The target is a bacterial DUF3303 domain-containing protein.

Target sequence: MILMGTYTMPNDKTEEWKKCMFDLAANPPTEGIKKWQTFSCSYEFGYKGYNLIFTEKGQEDEALLEIAKTMFPLTQIEGTSWKLEPLMTVPDSLKILG

Starting nanobody binder, numbered sequentially along the chain: EVQLVESGGGLVQPGRSLTLSCAASGFTISGRIVGWYRQAPGKQRELVAAIYGDSITYADSVKGRFTISRDNAKNSIYLQMNSLRPEDTALYYCAILRMFGDIWELSPDAFYWGQGTQVTVSS

Structure prediction before any mutation:
Amino acid sequence: MILMGTYTMPNDKTEEWKKCMFDLAANPPTEGIKKWQTFSCSYEFGYKGYNLIFTEKGQEDEALLEIAKTMFPLTQIEGTSWKLEPLMTVPDSLKILG
Amino acid sequence: EVQLVESGGGLVQPGRSLTLSCAASGFTISGRIVGWYRQAPGKQRELVAAIYGDSITYADSVKGRFTISRDNAKNSIYLQMNSLRPEDTALYYCAILRMFGDIWELSPDAFYWGQGTQVTVSS
């Protein structure tokens, strides 16, 4: 499974975010997760993080729990948001579109 | 080529101290996440301590007893281990987060790992 996680935070929470990201990078999540790449940018209301997450085949439930545990400290920072969207590959999209 | 060489392990009695060292070559440790990890027999590798700039994190089991430090001029990382306990017995690894371009990859595969140095704490 391929997931896109989108995280937003206000500009005045940067130090809290930096601490959380350091802790995650030093002790990364592993259960059910094949790869997790994170990118960030500034935007008009603060910072936005994009997270491309690849799960291990047959371990999607373990991965979803691991992702939730990983993001919990980040979502506790005031004014933040998080959503997780399943992505479809082009071959799978072609099966739907006909 | 990237190389990490740990040293300073040994057999010690409970309550004693050891200092672990890790010499890095092939790239610089400055501006990178560097840390100490350990693996006891039959257990998974676990974080002991990590440092990035002025930020330091410790495993709860070692807080107050262990101190991580680095010397950028010597390209070296240290772990001062005080008040050692039998449960600290493990193979201790030095690790440096590999930068994959400007992407932070949240994975153990994103680290360069040393060979490890054995620490054994027993009477």
């Amino acid at each position: 499974m391929i997931l896109m996680g989108t995280y937003t935070m206000p500009n005045d929470k940067t130090e809290e975010w930096k601490k959380c990201m350091f802790d995650l990078a030093a002790n990364p999540p592993t259960e059910g997760i094949k790869k997790w790449q994170t990118f960030s940018c500034s935007y008009e209301f603060g910072y936005k993080g994009y997270n491309l997450i690849f799960t291990e085949k047959g371990q999607e439930d373990e991965a979803l729990l691991e992702i939730a545990k990983t993001m919990f400290p980040l979502t506790q920072i005031e004014g933040t948001s998080w959503k997780l969207e399943p992505l479809m590959t082009v071959p799978d999209s072609l099966k739907i579109l006909g | 080529e990237v190389q990490l060489v740990e040293s300073g392990g040994g057999l010690v009695q409970p309550g004693r101290s050891l200092t672990l060292s890790c010499a890095a070559s092939g790239f610089t440790i400055s501006g990178r996440i560097v840390g100490w990890y350990r693996q006891a027999p039959g257990k998974q590798r676990e974080l002991v301590a990590a440092i990035y700039g002025d930020s330091i994190t410790y495993a709860d089991s070692v807080k107050g007893r262990f101190t991580i430090s680095r010397d950028n001029a010597k390209n070296s990382i240290y772990l001062q281990m005080n008040s050692l306990r039998p449960e600290d017995t493990a193979l201790y690894y030095c690790a440096i987060l590999r930068m994959f371009g400007d992407i932070w990859e949240l994975s153990p595969d994103a680290f360069y790992w040393g060979q490890g140095t054995q620490v054994t704490v027993s009477s």

All structures and binding outcomes here are computed rather than measured.

Binder Tyr52 rests on target Phe22, while binder Trp104 touches target Met21 and Ala25 and forms a backbone hydrogen bond with Thr38. Is predicted binding gained or reduced with p.Tyr52Ala and p.Trp104Phe?

Gained, and this mutant becomes the working design. Ala52 makes no lasting contact, and Phe104 keeps only the backbone bond. In the framework, Tyr37 moves its hydrogen bond from the backbone of target Ala26 to that of Phe22, and binder Gln44 and Arg45 reach target Asn27. Smaller side chains may let the binder resettle, though neither change can be credited alone.

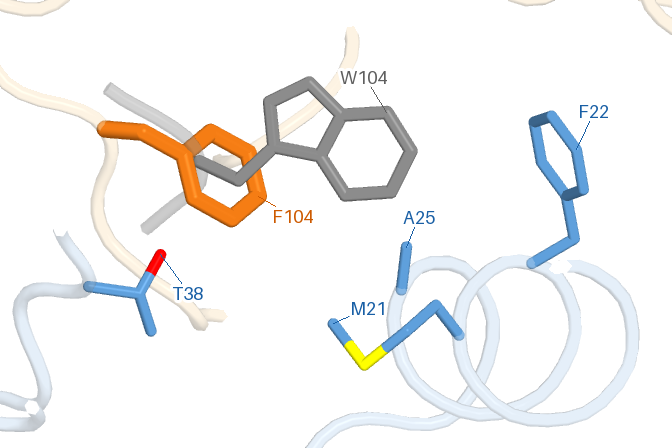
The p.Trp104Phe change, with the old side chain gray, the new one orange, and target Met21, Phe22, Ala25 and Thr38 blue. Each close-up shows one of several predicted models, with close polar atoms joined by dashes; the text counts only contacts that most of the models share.

In the binder's CDR3 loop, Gly101 has no stable contact and Ile103 lies on target strand residues Gln37 and Phe39. With p.Gly101Asp and p.Ile103Trp, would the binder lose grip?

No, its predicted grip tightens greatly, and both changes carry forward. Asp101 finds no partner, but Trp103 covers target helix residues Met21, Phe22 and Ala25, while binder Phe104 meets target Phe39. The broad indole ring probably suits this nonpolar helix face.

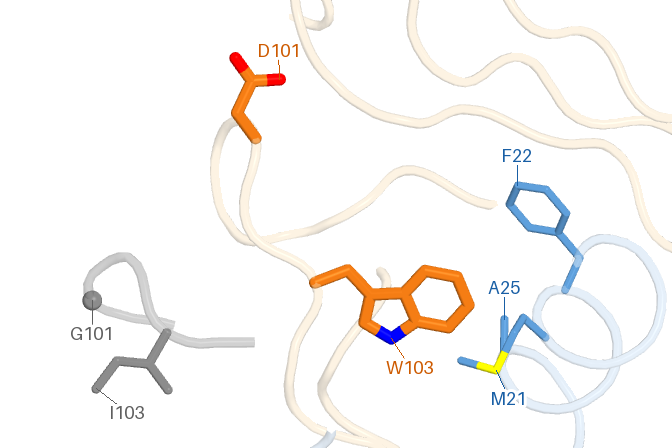
The p.Ile103Trp and p.Gly101Asp changes, with target Met21, Phe22 and Ala25.

Assume p.Ala110Ser is introduced at a CDR3 position with no lasting target contact. Is binding predicted to drop?

No, it is predicted to rise, and Ser110 joins the working design. It makes no steady contact either, but binder Glu105 gains a hydrogen bond to target Gln37, and binder Leu106 regains target Leu24. Serine may act indirectly by adjusting the loop's shape.

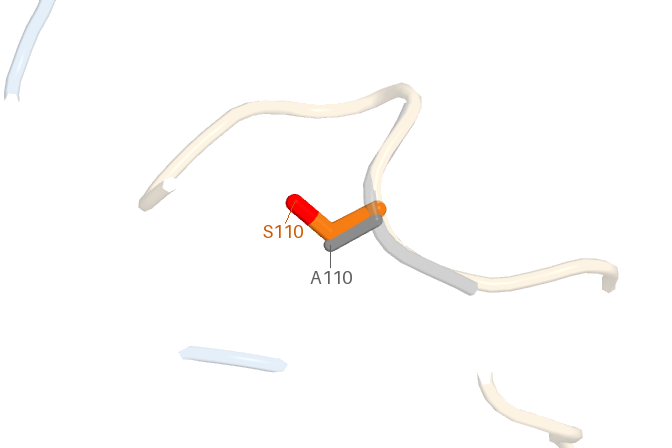
The p.Ala110Ser change, with no target residue near enough to draw.

Binder Thr57 touches target Phe22, and binder Phe111 touches target Ala25. Is p.Thr57Ile with p.Phe111Val a mutant you would regret ordering?

Probably; predicted binding gets much worse, so it is set aside. Both positions keep their partners, but binder Arg45 loses target Ala26, binder Trp113 loses target Ala25, and binder Glu105 loses its hydrogen bond. Valine may be too small to support its neighbours, although Ile57 could also be responsible.

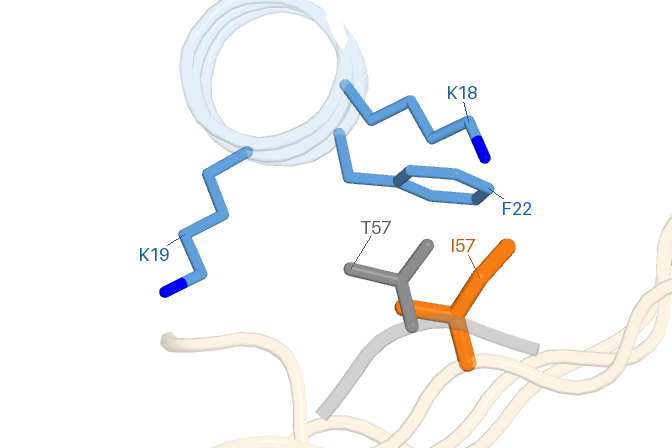
The p.Thr57Ile change beside target Lys18, Lys19 and Phe22.

Binder Ala50 sits against target Phe22, and binder Glu105 lies along target Lys35 and Gln37, hydrogen bonding to the latter. Is modelled binding gained or reduced with p.Ala50Phe and p.Glu105Tyr?

Sharply reduced, and the working design stays. The mutant cannot be placed reliably on the target. Crowding at position 50 and loss of an acid beside a lysine are both plausible causes.

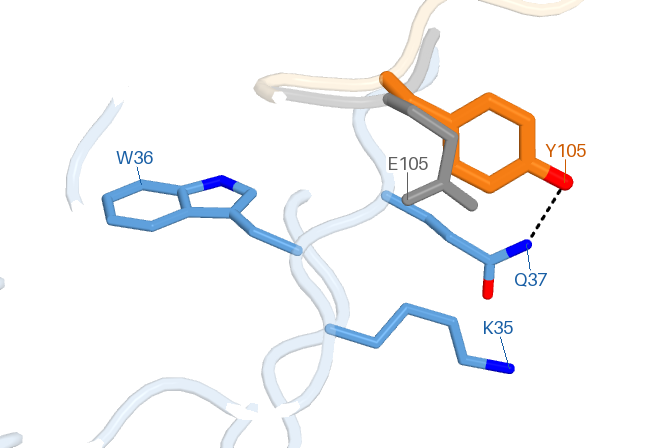
The p.Glu105Tyr change, with target Lys35, Trp36 and Gln37.

Next to binder Glu105 and its strand contacts, Leu106 nestles among target Leu24, Pro29, Trp36 and Thr38, pairing backbones with Trp36. Would p.Glu105Trp and p.Leu106Trp loosen the binder's grip?

Yes, its predicted grip loosens greatly, and neither is kept. No dependable bound arrangement emerges. Two bulky rings may be more than this stretch can fit.

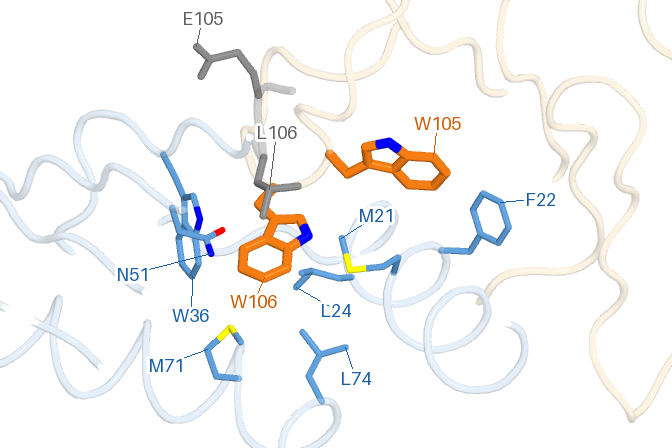
The p.Leu106Trp and p.Glu105Trp changes, with target residues including Met21, Leu24 and Trp36.

Assume p.Met99Asp is introduced in CDR3, where methionine has no stable target partner. Is binding predicted to drop?

Yes, it is predicted to drop steeply, so Met99 stays. Aspartate also has no partner, yet binder Arg45 and Trp113 lose helix contacts and binder Glu105 loses its hydrogen bond. Methionine may support the loop internally in a way a short, charged side chain cannot.

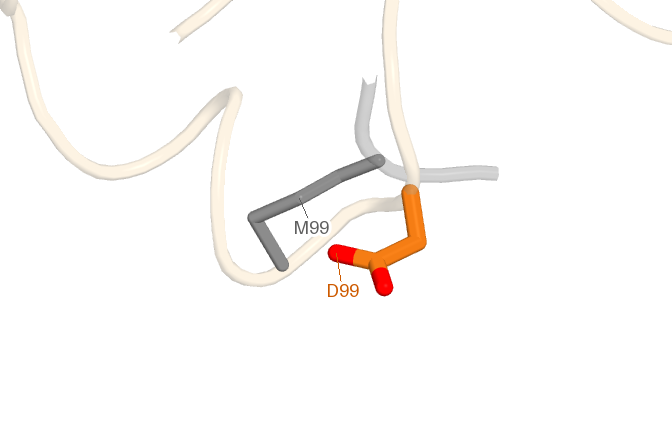
The p.Met99Asp change, with no target residue close enough to show.

Neighbouring binder Phe100 also lacks a lasting target contact. Would you regret ordering p.Phe100Lys?

Not really; predicted binding is about the same, though the working design keeps Phe100. Lysine gains no steady contact, and binder Leu106 slips from target Leu24. This side chain probably contributes little to the interface.

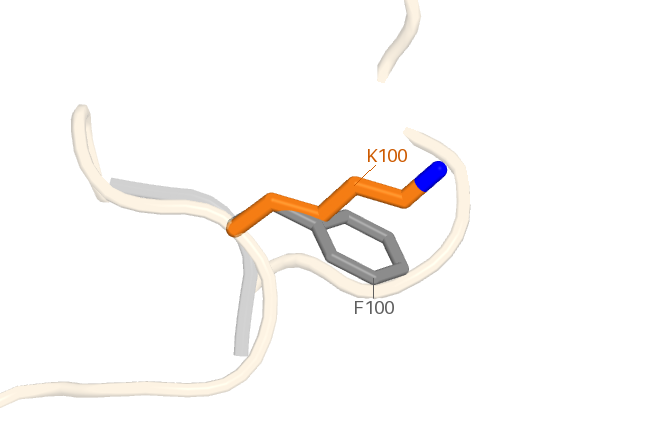
The p.Phe100Lys change, with no target residue within drawing range.

Is computed binding gained or reduced with p.Leu106Lys, which replaces the leucine lodged among target Leu24, Pro29, Trp36 and Thr38?

Greatly reduced, and leucine is retained. The mutant's position on the target is uncertain. Burying a charge in this largely nonpolar pocket would probably cost favourable interactions with water.

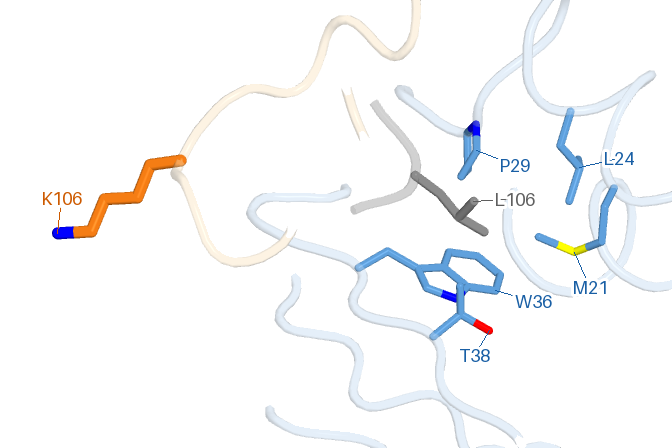
The p.Leu106Lys change in overlay, with target Met21, Leu24, Pro29, Trp36 and Thr38.

Binder Trp103 covers target Met21, Phe22 and Ala25. If the p.Trp103Tyr mutant were made, would it lose grip?

Yes, its modelled grip is far looser, so Trp103 remains. Tyr103 lies instead on target Gln37 and Phe39, hydrogen bonding to Gln37, and binder Phe104 loses both residues. The new bond apparently cannot make up for the lost packing.

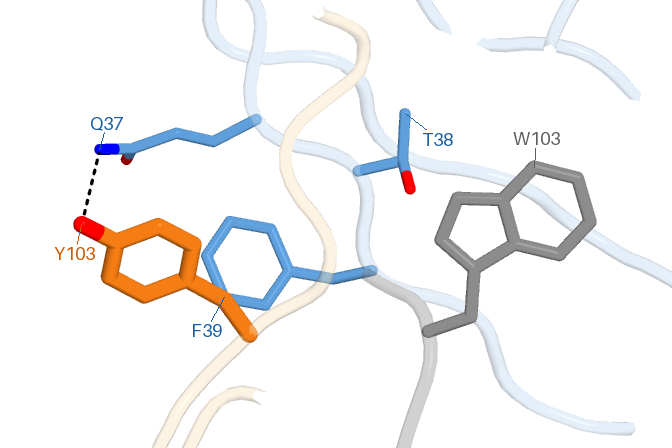
The p.Trp103Tyr change in overlay, with target Gln37, Thr38 and Phe39.

Binder Phe104 lies on target Gln37 and Phe39, binder Leu106 fills its pocket, and both bond to the target strand's backbone. Assume p.Phe104Leu and p.Leu106Pro are introduced. Is binding predicted to drop?

Yes, a large drop is predicted, and both are discarded. The complex is too uncertain to read contacts from. Proline lacks a backbone amide hydrogen and may disrupt pairing with target Trp36, though Leu104 could contribute.

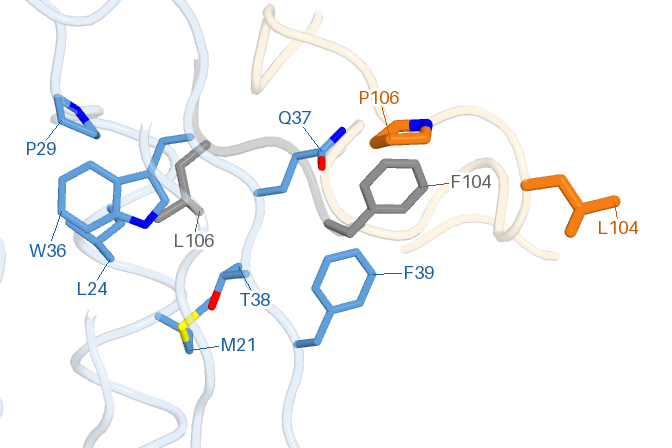
The p.Leu106Pro and p.Phe104Leu changes in overlay, with target residues including Leu24, Trp36, Thr38 and Phe39.

Binder Ser107 only grazes target Pro28, while binder Phe104 rests on target Gln37 and Phe39. Would you regret ordering p.Phe104Tyr with p.Ser107Asp?

Probably; expected binding is much worse, and the working design stands. Tyr104 keeps the backbone bond and target Phe39 but loses Gln37, while Asp107 still skims target Pro28. Binder Leu106 and Trp113 also lose helix contacts. Either the added hydroxyl or the charge might unsettle the loop.

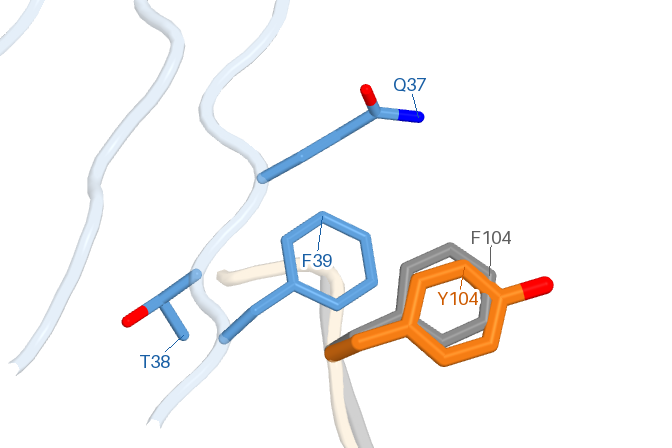
The p.Phe104Tyr change beside target Gln37, Thr38 and Phe39.

At those same strand-facing and Pro28-grazing positions of the binder, is predicted binding gained or reduced with p.Phe104Leu and p.Ser107Gly?

Strongly reduced, so neither carries forward. Leu104 keeps the backbone bond but trades target Gln37 and Phe39 for Thr38, and binder Glu105 loses its hydrogen bond. Gly107 brushes target Pro28 and Pro29. Lost aromatic packing or a floppier loop could explain the decline.

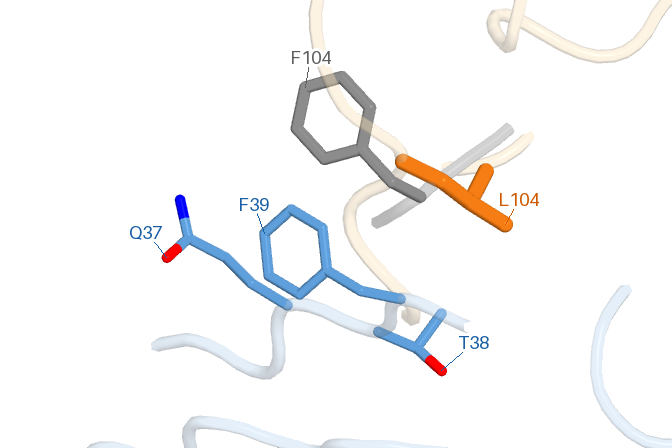
The p.Phe104Leu change beside target Gln37, Thr38 and Phe39.

Binder Asp54, in CDR2, has no stable contact, whereas Trp103 lies on the target helix. Would a mutant with p.Asp54Gly and p.Trp103Phe lose grip?

Yes, its computed grip weakens greatly, and it is dropped. Gly54 stays unengaged, while Phe103 moves to target Gln37 and Phe39, and binder Ile33 loses target Phe22. The resemblance to Tyr103 suggests that a single ring cannot hold the helix site, though Gly54 may also matter.

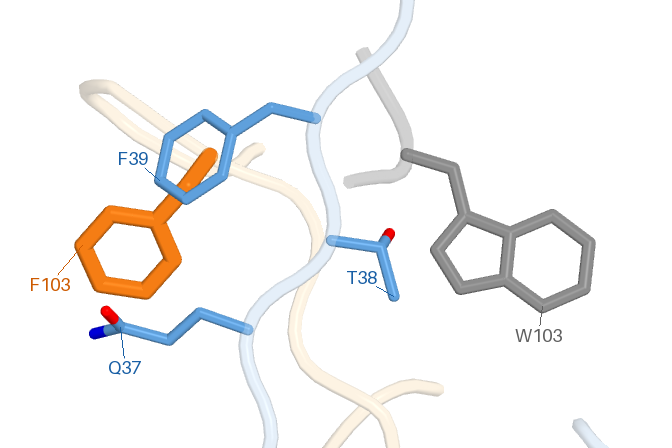
The p.Trp103Phe change in overlay, with target Gln37, Thr38 and Phe39.

Binder Ser55 hydrogen bonds to target Lys18, and binder Phe111 rests on target Ala25. Assume p.Ser55Ala and p.Phe111Tyr are introduced. Is binding predicted to drop?

Yes, it is predicted to fall sharply, and neither is adopted. No trustworthy placement is found. Alanine cannot make serine's side-chain bond, and tyrosine adds a hydroxyl near a nonpolar contact, so either could be responsible.

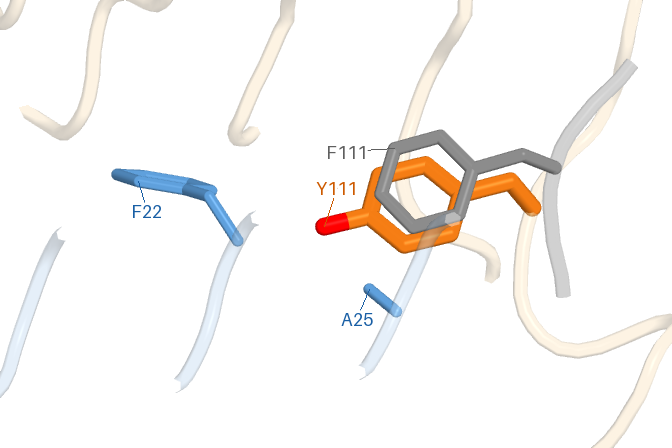
The p.Phe111Tyr change, with target Phe22 and Ala25.

Binder Ala50 meets target Phe22, and binder Phe104 meets target Gln37 and Phe39. Is p.Ala50Trp with p.Phe104Leu an order you would regret?

Probably; predicted binding is far poorer, leaving the working design unchanged. Trp50 still touches target Phe22, and Leu104 again shifts onto target Thr38. Binder Trp103 gives up target Met21 and Phe22 for Phe39. Trp50 may crowd it off the helix, although that effect cannot be separated from leucine's.

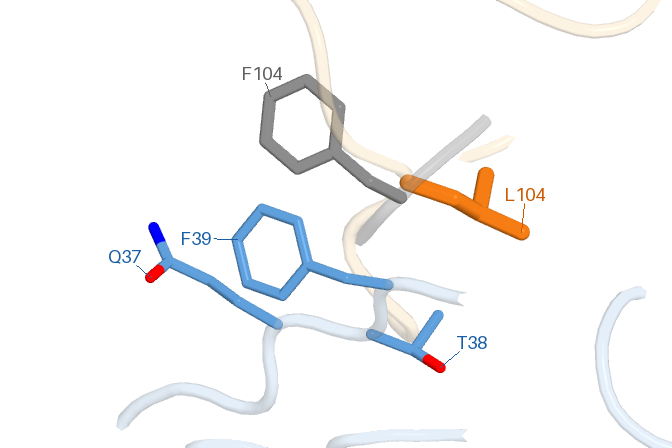
The p.Phe104Leu change, with target Gln37, Thr38 and Phe39.

Binder Pro108 sits against target loop residues Pro28 and Thr30, the first of which binder Ser107 brushes. Is modelled binding gained or reduced with p.Ser107Asp and p.Pro108Phe?

Greatly reduced, and both are left behind. Each new residue merely skims target Pro28, and binder Phe104 and Leu106 lose target Gln37 and Leu24 respectively. Proline's compact, rigid ring may brace the loop, but Asp107 has now appeared in two much weaker predictions.

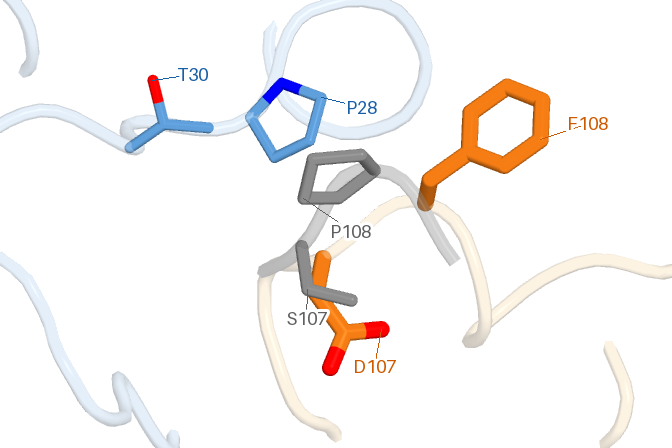
The p.Pro108Phe and p.Ser107Asp changes, with target Pro28 and Thr30.

Binder Trp103 faces the target helix and Phe104 the strand. Would p.Trp103Ile and p.Phe104Trp, which restore the starting residues, loosen the grip?

Yes, the predicted grip is much looser, and the working design holds. Ile103 returns to target Gln37 and Phe39, while Trp104 touches target Met21, Ala25 and Thr38 but not Phe22. Binder Arg45 and Trp113 lose helix contacts. Tryptophan appears to cover the helix better from position 103.

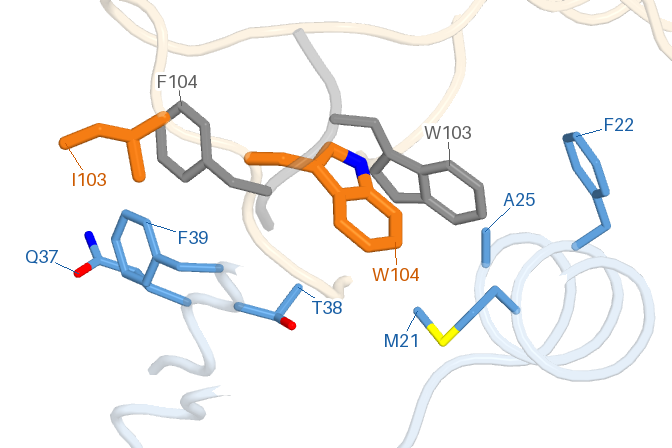
The p.Phe104Trp and p.Trp103Ile changes, with target Met21, Phe22, Ala25, Gln37, Thr38 and Phe39.

The best design overall carries p.Tyr52Ala, p.Gly101Asp, p.Ile103Trp, p.Trp104Phe and p.Ala110Ser. It is predicted to bind far better than the start, with moderate confidence in its modelled interface.

Final sequence: EVQLVESGGGLVQPGRSLTLSCAASGFTISGRIVGWYRQAPGKQRELVAAIAGDSITYADSVKGRFTISRDNAKNSIYLQMNSLRPEDTALYYCAILRMFDDWFELSPDSFYWGQGTQVTVSS

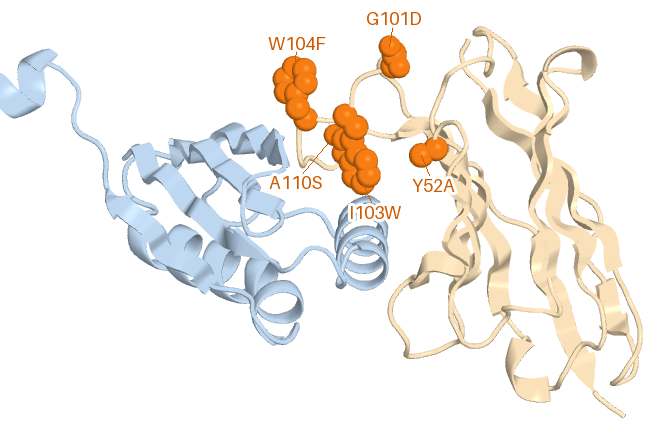
The whole final complex, with the target pale blue, the binder pale orange, and side chains that differ from the start as orange spheres.

The predictions favor a binder that covers the target helix around Phe22 and Ala25 while pairing its CDR3 backbone with target Trp36 and Thr38. On the helix, they favor tryptophan at binder position 103, supported by Ile33, Tyr37, Arg45, Leu47, Thr57, Phe111, Trp113 and probably a small residue at 50. Along the target strand, they favor nonpolar leucine at binder position 106. Binder Phe104, Glu105, Pro108 and Ser55 also look worth keeping, for aromatic packing, polar contact, rigidity and hydrogen bonding respectively, although that evidence comes from paired changes.

Away from direct contact, the predictions favor binder Ser110, tolerate lysine at 100 and disfavor aspartate at 99. At the interface, they argue against smaller side chains at 103 and a positive charge at 106, and less certainly against bulk at 50 or 106, proline at 106 and an acid at 107.